Target, bacterial large ribosomal subunit protein bL21: MKAIIGISGRQFHVQDGDIIEIFRVNHKKGEQFSIQDISAIEKDGVLIVDKASLKNYSVLVEVVDEKKGEKIHVFKKKKKTGYHRKIGHRDYISVIKIIGIQTTDATS

Starting antibody Fv, numbered sequentially along each chain: VH: EVKLLESGPGLVAPSESLSITCTISGFSPTDHNVSWIRQPPGKGLEWLGVILKSGKTRFNSLFKSRLSITRDNSKSQVFLEMDSLQTDDTAMYYCAKAIGLNILDYWGQGTSVTVSS VL: EIVMTQSPKFMSTSIGDRVNITCKATQNVENNLTWYQQKPGQSPQALIFLISKRQTGVPARFTGSGSGTDFTLTINNVKSEDLADYFCLQTYSKPPTFGSGTKLEIK

Computed backbone of the complex, before any changes:
Amino acid sequence: MKAIIGISGRQFHVQDGDIIEIFRVNHKKGEQFSIQDISAIEKDGVLIVDKASLKNYSVLVEVVDEKKGEKIHVFKKKKKTGYHRKIGHRDYISVIKIIGIQTTDATS
Amino acid sequence: EVKLLESGPGLVAPSESLSITCTISGFSPTDHNVSWIRQPPGKGLEWLGVILKSGKTRFNSLFKSRLSITRDNSKSQVFLEMDSLQTDDTAMYYCAKAIGLNILDYWGQGTSVTVSS
Amino acid sequence: EIVMTQSPKFMSTSIGDRVNITCKATQNVENNLTWYQQKPGQSPQALIFLISKRQTGVPARFTGSGSGTDFTLTINNVKSEDLADYFCLQTYSKPPTFGSGTKLEIK
Repeated sequence: MKAIIGISGRQFHVQDGDIIEIFRVNHKKGEQFSIQDISAIEKDGVLIVDKASLKNYSVLVEVVDEKKGEKIHVFKKKKKTGYHRKIGHRDYISVIKIIGIQTTDATS
Repeated sequence: EVKLLESGPGLVAPSESLSITCTISGFSPTDHNVSWIRQPPGKGLEWLGVILKSGKTRFNSLFKSRLSITRDNSKSQVFLEMDSLQTDDTAMYYCAKAIGLNILDYWGQGTSVTVSS
Repeated sequence: EIVMTQSPKFMSTSIGDRVNITCKATQNVENNLTWYQQKPGQSPQALIFLISKRQTGVPARFTGSGSGTDFTLTINNVKSEDLADYFCLQTYSKPPTFGSGTKLEIK
């Protein structure tokens, strides 16, 4: 079973056991949580995309690591002075493992 | 560290109402669902209901309209109310953190409720 | 509602033994099967979720298997701390329903 999930404006194609890197979430290393933003489920060769059916699914994940992303530069502009300012920034990354895809009866 | 702690009245007279408070630390009830479960003495577990992180509630139909679940997010508290108690409502009452579709990963210690004259 | 039937209801075993506890559902519950352990005087604790996934901190000697309607919790190399009641829970169909329970004693 595979899923297309959305996290922080990005989409990921996932299945049980996959490891993905996402922008830092408010969950500690070893913590498990669920992702409800699901755009598609592939089950037994059938693609499920209707929102009513997708509510019967949940993608369970675990935070397995945290790391710093690549440093980037963010520009700030002040209107009064025409001033440009460059500020260093790093995205913080959660490394999550797909634990499994849970399914329920559509009448739930 | 995730902790849930139930606090209830201990003893309730028949036909009266029950109110139990689940005090939560280590997560917010807006981040994870919170379920209620009970265990009558010497018997198995019964799932009562859930409050979703959105605030929407779902109940076991076997308890009909006797149940209400509410919360106070600023105090990290979830409340169970049950009306018209009878002696067979005597049980240990638990709240639990739920992930996904009702996987109960952390449970409170429980609070004992006895329904007796 | 879905009825979950556990077998055996009671088992007495020795340290080092292998124990199988079964849980049967009255209808297909897909992968929505969780096993709980309840030690004497304690609240339940999650052992295995999604049939076979161990909860953090659960020893590898606990394994889960099965599919659809028939599920097994296996305890390899039983230890004295395994004295407990064991329950399955289905969460496929509302209401979620617990199994009838299995009491494991250690000789």

The site spanned target strands around Gln32, Leu60 and Gln102, and the loop following Thr103. Heavy-chain CDR-H3 lay against these strands, while the light chain followed target Ile99 to Asp105. All structures and effects described here came from prediction and may not reflect real binding.

## Variant 1

Heavy-chain Lys53→Ile with light-chain Asn32→Val sharply weakened predicted affinity relative to the starting design, and no reliable pose emerged. Lys53 had made no lasting contact, but Asn32 had hydrogen-bonded to target Gln102 and the Thr103 backbone. Valine's side chain cannot form such bonds, a plausible cost, though neither substitution was tested alone.

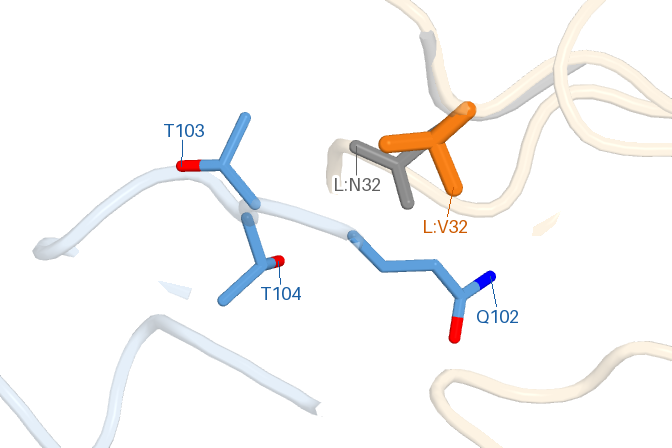
Light-chain Asn32→Val beside target Gln102, Thr103 and Thr104, with the old side chain gray, the new one orange and target residues blue. Here and below, any dashes link polar atoms that lie close in one sampled model; the text counts only contacts that most of the models share.

## Variant 2

Heavy-chain Lys97→Gly with light-chain Tyr92→Trp and Ser93→Tyr gave a much looser predicted binder, with no dependable placement. Tyr92 had packed against target Thr103 and paired backbones with Asp105, which Ser93 grazed; Lys97 had no steady partner. Enlarging adjacent residues may have crowded the target loop.

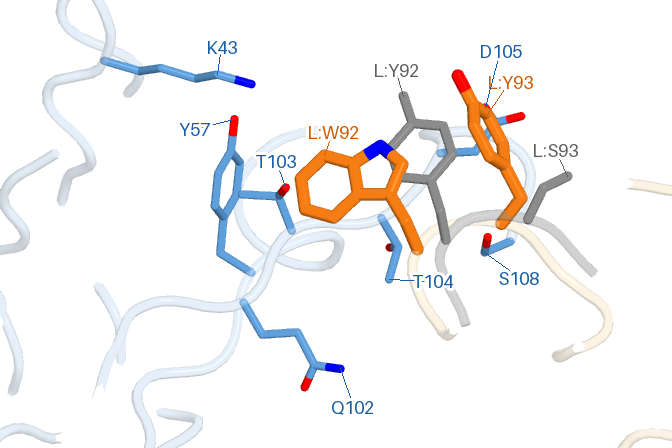
Light-chain Tyr92→Trp and Ser93→Tyr, overlaid on the earlier pose, near target Thr103, Thr104 and Asp105.

## Variant 3

Heavy-chain Gly100→Leu left the binder weaker in prediction. Glycine had only brushed target Ser34, Leu60 and Gln102. Leucine packed against them, but neighboring heavy-chain Leu101 lost its packing on target Ser58 and Gln102. Despite gains elsewhere, a side chain here seemed to unseat the next residue of CDR-H3.

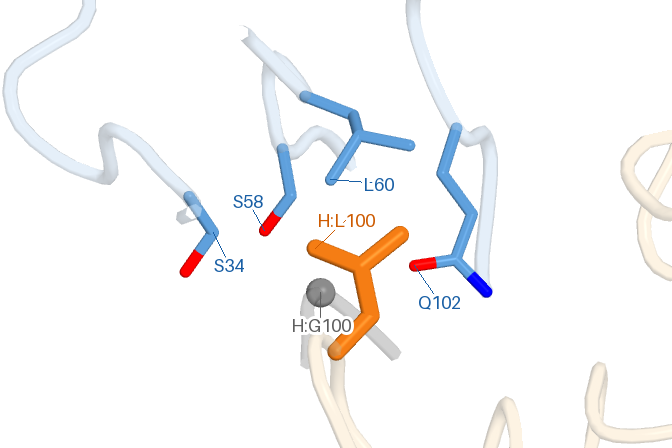
Heavy-chain Gly100→Leu among target Ser34, Ser58, Leu60 and Gln102.

## Variant 4

Light-chain Glu30→Gln, Leu50→Tyr and Tyr92→Arg came out far behind the working design in predicted binding. They removed the charge that bridged to target Lys43, enlarged a residue resting on Gln102, and replaced the ring against Thr103. Without a trustworthy pose, their effects could not be separated.

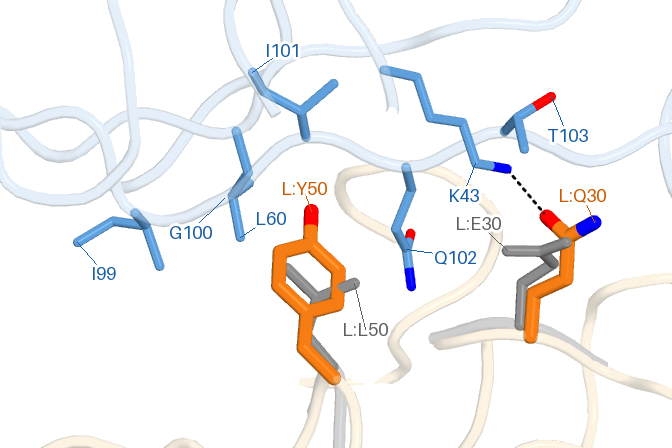
Light-chain Leu50→Tyr and Glu30→Gln near target Lys43, Gln102 and Thr103.

## Variant 5

For heavy-chain Arg58→Leu with light-chain Lys53→Trp and Ser93→His, predicted binding was steeply down and the pose uncertain. Arg58 and Ser93 had only skimmed the target, whereas Lys53 had formed a salt bridge with target Asp16 and packed on Ile99. Tryptophan cannot supply that charge, which may have contributed.

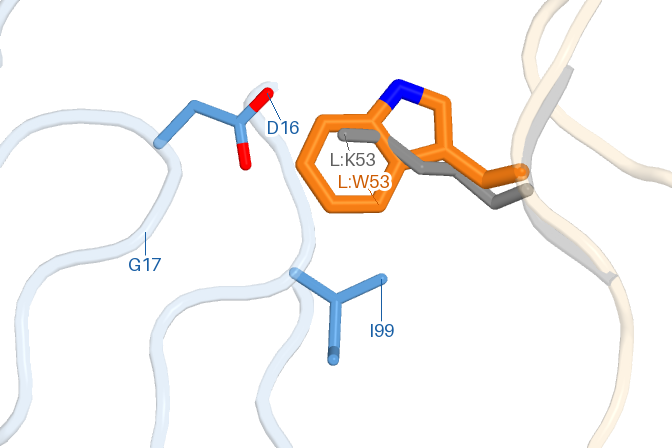
Light-chain Lys53→Trp, overlaid on the earlier pose, beside target Asp16, Gly17 and Ile99.

## Variant 6

With heavy-chain Arg58→Gly, the modelled hold was essentially unchanged. A glancing contact with target Ser108 disappeared, and light-chain Gln55 gained a hydrogen bond to target Gln32. This CDR-H2 arginine appeared to contribute little, but the working design stayed as it was.

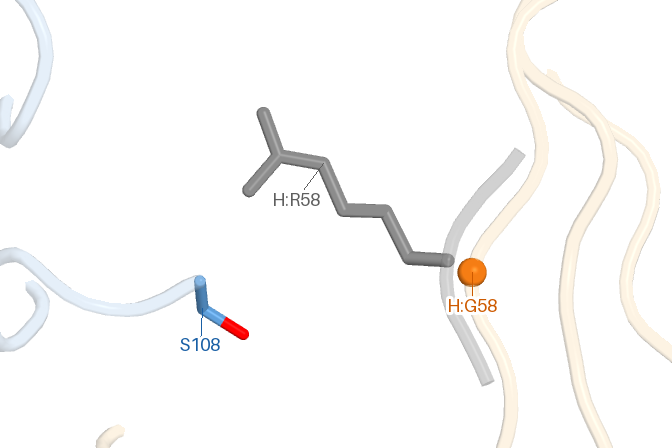
Heavy-chain Arg58→Gly near target Ser108.

## Variant 7

Heavy-chain Gly100→Asn with light-chain Asn31→Gln and Tyr92→Arg greatly reduced predicted affinity and yielded no credible pose. The variant again added bulk at position 100 and removed the Tyr92 ring. It also lengthened the amide that had bonded to the target Ile101 backbone. Any of these could have spoiled the fit.

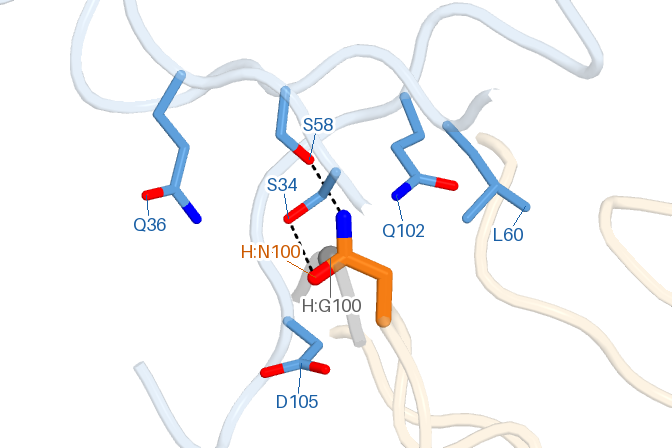
Heavy-chain Gly100→Asn near target Ser34, Leu60 and Gln102.

## Variant 8

Heavy-chain His32→Gln with light-chain Lys94→Met produced a tighter predicted binder, which became the working design. In CDR-H1, histidine had scarcely reached target Glu31 and Gln32. Glutamine hydrogen-bonded to Glu31 and the Gln32 backbone and packed on Phe33, its flexible amide apparently suiting this strand. Met94, like the lysine, only grazed the target's tail, while light-chain Ser93 gained a hydrogen bond to target Asp105. The contacts pointed toward the glutamine, but it was not tested alone.

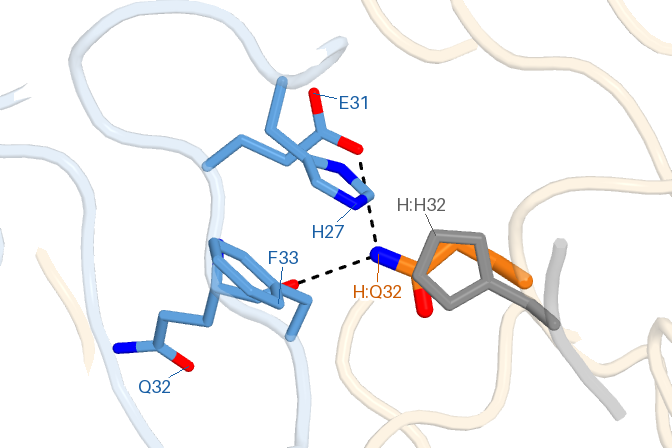
Heavy-chain His32→Gln beside target Glu31, Gln32 and Phe33.

## Variant 9

Light-chain Tyr92→Ser left a far weaker predicted binder. The tyrosine had by now lain across target Thr103, Thr104 and Asp105. Serine kept the backbone pairing with Asp105 and bonded through its backbone to Thr104, but lost the packing and a backbone bond to Ser108. Light-chain Ser93 also released target Asp105. Backbone bonds apparently could not compensate for the missing ring.

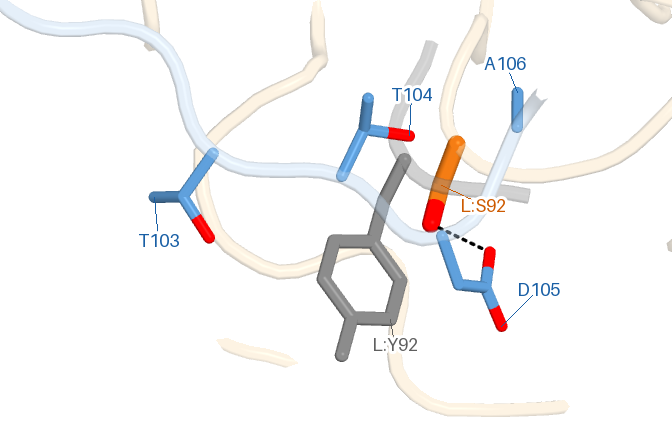
Light-chain Tyr92→Ser against target Thr103, Thr104 and Asp105.

## Variant 10

Light-chain Ser93→Tyr fell behind the working design in predicted binding. Serine's hydrogen bond to target Asp105 gave way to ring packing, and contacts gained elsewhere did not offset the change. A small hydroxyl probably suited the carboxylate better than an aromatic face did.

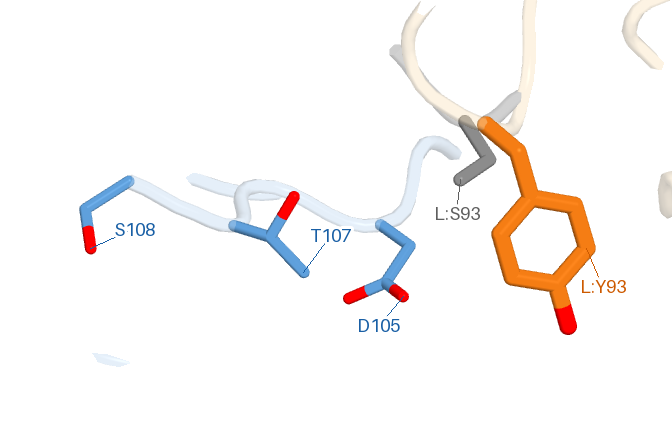
Light-chain Ser93→Tyr near target Asp105, Thr107 and Ser108.

## Variant 11

For heavy-chain Lys97→Asn and Ile99→Val with light-chain Ser93→Ala, computed binding dropped heavily and no pose was convincing. Lys97 had lightly touched target Glu31 and Gln32, Ile99 had packed on Gln32 and Leu60, and Ser93 had bonded to Asp105. Shortening these side chains may have withdrawn support across the site.

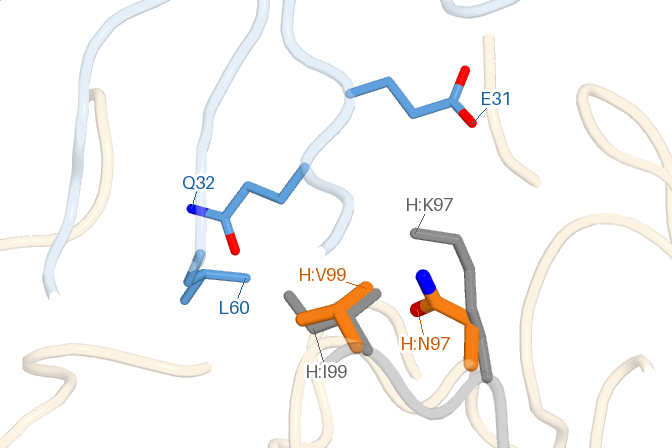
Heavy-chain Ile99→Val and Lys97→Asn near target Glu31, Gln32 and Leu60.

## Variant 12

With heavy-chain Ile99→Leu and Gly100→Asp, the predicted hold loosened greatly. Aspartate pressed against target Ser34 and Gln36, while leucine only brushed Gln32 and Leu60, where isoleucine had packed. Light-chain Tyr92 and Ser93 lost bonds to target Ser108 and Asp105, respectively. Given the earlier position 100 variants, displacement by the added side chain seemed the likelier cause.

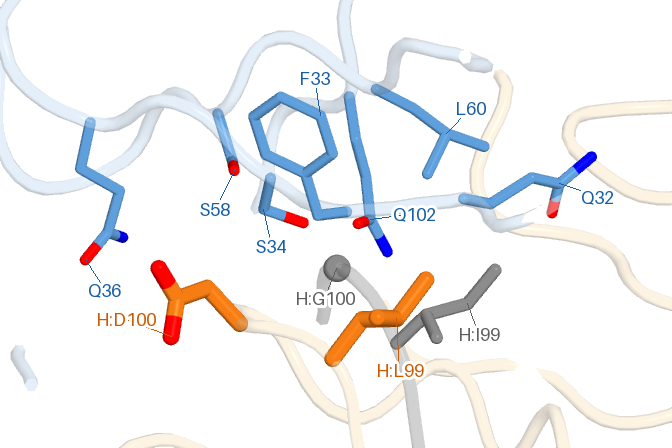
Heavy-chain Gly100→Asp and Ile99→Leu near target Gln32, Ser34, Gln36 and Leu60.

## Variant 13

Light-chain Asn31→Ser, Tyr92→Arg and Met94→Gln severely weakened predicted affinity, leaving the pose unresolved. Asn31 had bonded to the target Ile101 backbone, and Met94 had been peripheral. Losing Tyr92's fit along target Thr103 to Asp105 might alone have sufficed, as the serine variant suggested.

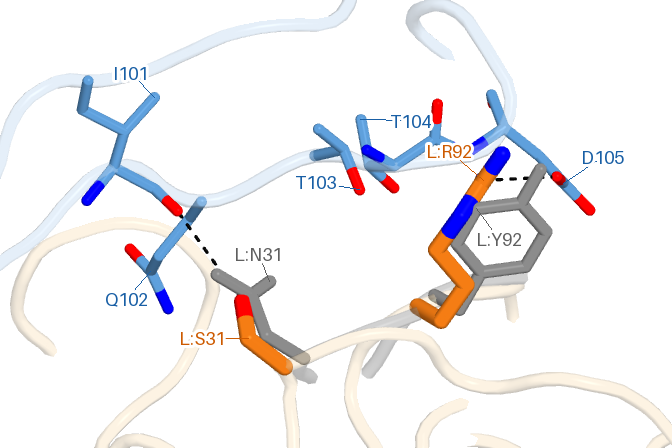
Light-chain Tyr92→Arg and Asn31→Ser along target Ile101 to Asp105.

## Variant 14

Heavy-chain Leu101→Phe gave a tighter predicted binder and was carried forward. Phenylalanine retained leucine's packing on target Ser58, Gln102 and Thr104 and its backbone bond to Gln102, while also reaching Asn56, Tyr57 and Thr107. The broader ring appeared to cover surface that leucine had left open. Light-chain Thr91 gained a hydrogen bond to target Gln102, though light-chain Tyr92 lost its bond to Ser108.

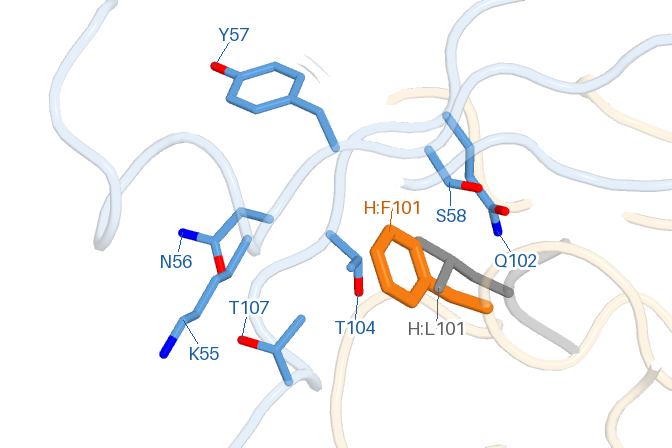
Heavy-chain Leu101→Phe among target Asn56, Tyr57, Ser58, Gln102, Thr104 and Thr107.

## Variant 15

Heavy-chain Ile99→Leu and Tyr106→Phe with light-chain Thr56→Glu left the binder stronger in prediction, and all were kept. With heavy-chain Gly100 intact, leucine packed on target Phe33 as well as isoleucine's partners, Gln32 and Leu60. Heavy-chain Asp31 also gained a hydrogen bond to target Asn26. Neither residue at 106 made steady contact, and Glu56 traded threonine's hydrogen bond to target Glu62 for a nearby like charge. Better packing may have outweighed that repulsion, but the contacts did not fully explain the gain.

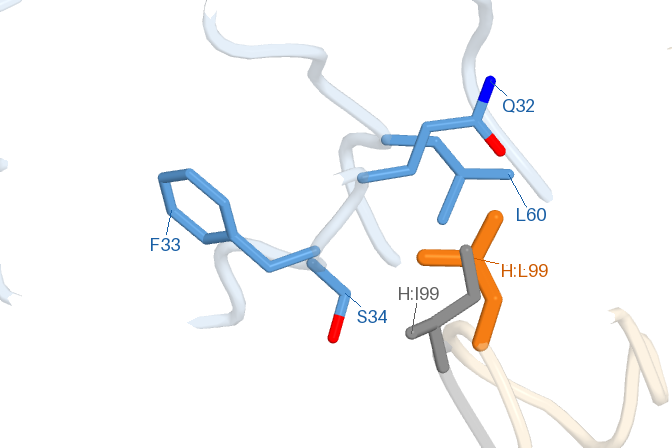
Heavy-chain Ile99→Leu against target Gln32, Phe33, Ser34 and Leu60.

## The resulting design

The best design carried heavy-chain His32→Gln, Ile99→Leu, Leu101→Phe and Tyr106→Phe, and light-chain Thr56→Glu and Lys94→Met. It was predicted to bind far better than the start, with a confidently modelled interface.

Final sequences: VH: EVKLLESGPGLVAPSESLSITCTISGFSPTDQNVSWIRQPPGKGLEWLGVILKSGKTRFNSLFKSRLSITRDNSKSQVFLEMDSLQTDDTAMYYCAKALGFNILDFWGQGTSVTVSS VL: EIVMTQSPKFMSTSIGDRVNITCKATQNVENNLTWYQQKPGQSPQALIFLISKRQEGVPARFTGSGSGTDFTLTINNVKSEDLADYFCLQTYSMPPTFGSGTKLEIK

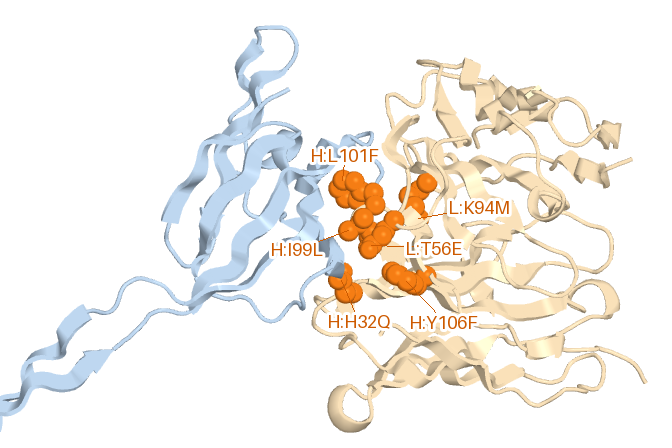
The final complex, with the target pale blue, the binder pale orange and side chains that differ from the start as orange spheres.

## What the target wanted

On the heavy chain, the predictions favored an aromatic ring at 101, spanning target Asn56 to Ser58 and Gln102, and glycine beside it at 100. With less certainty, they favored leucine at 99 against target Phe33 and Leu60, and glutamine at 32 bonding along the Glu31 strand.

On the light chain, they favored tyrosine at 92 across target Thr103 to Asp105, and a small hydrogen-bonding residue at 93. Light-chain Asn31 and Asn32 bonded to the target backbone, and light-chain Glu30 and Lys53 complemented target Lys43 and Asp16. These seemed worth keeping, although they were changed only in combinations.

The predictions argued against a side chain at heavy-chain 100, replacing light-chain Tyr92, and bulk at light-chain 93. The like charge between light-chain Glu56 and target Glu62 was tolerated, but was never shown to help.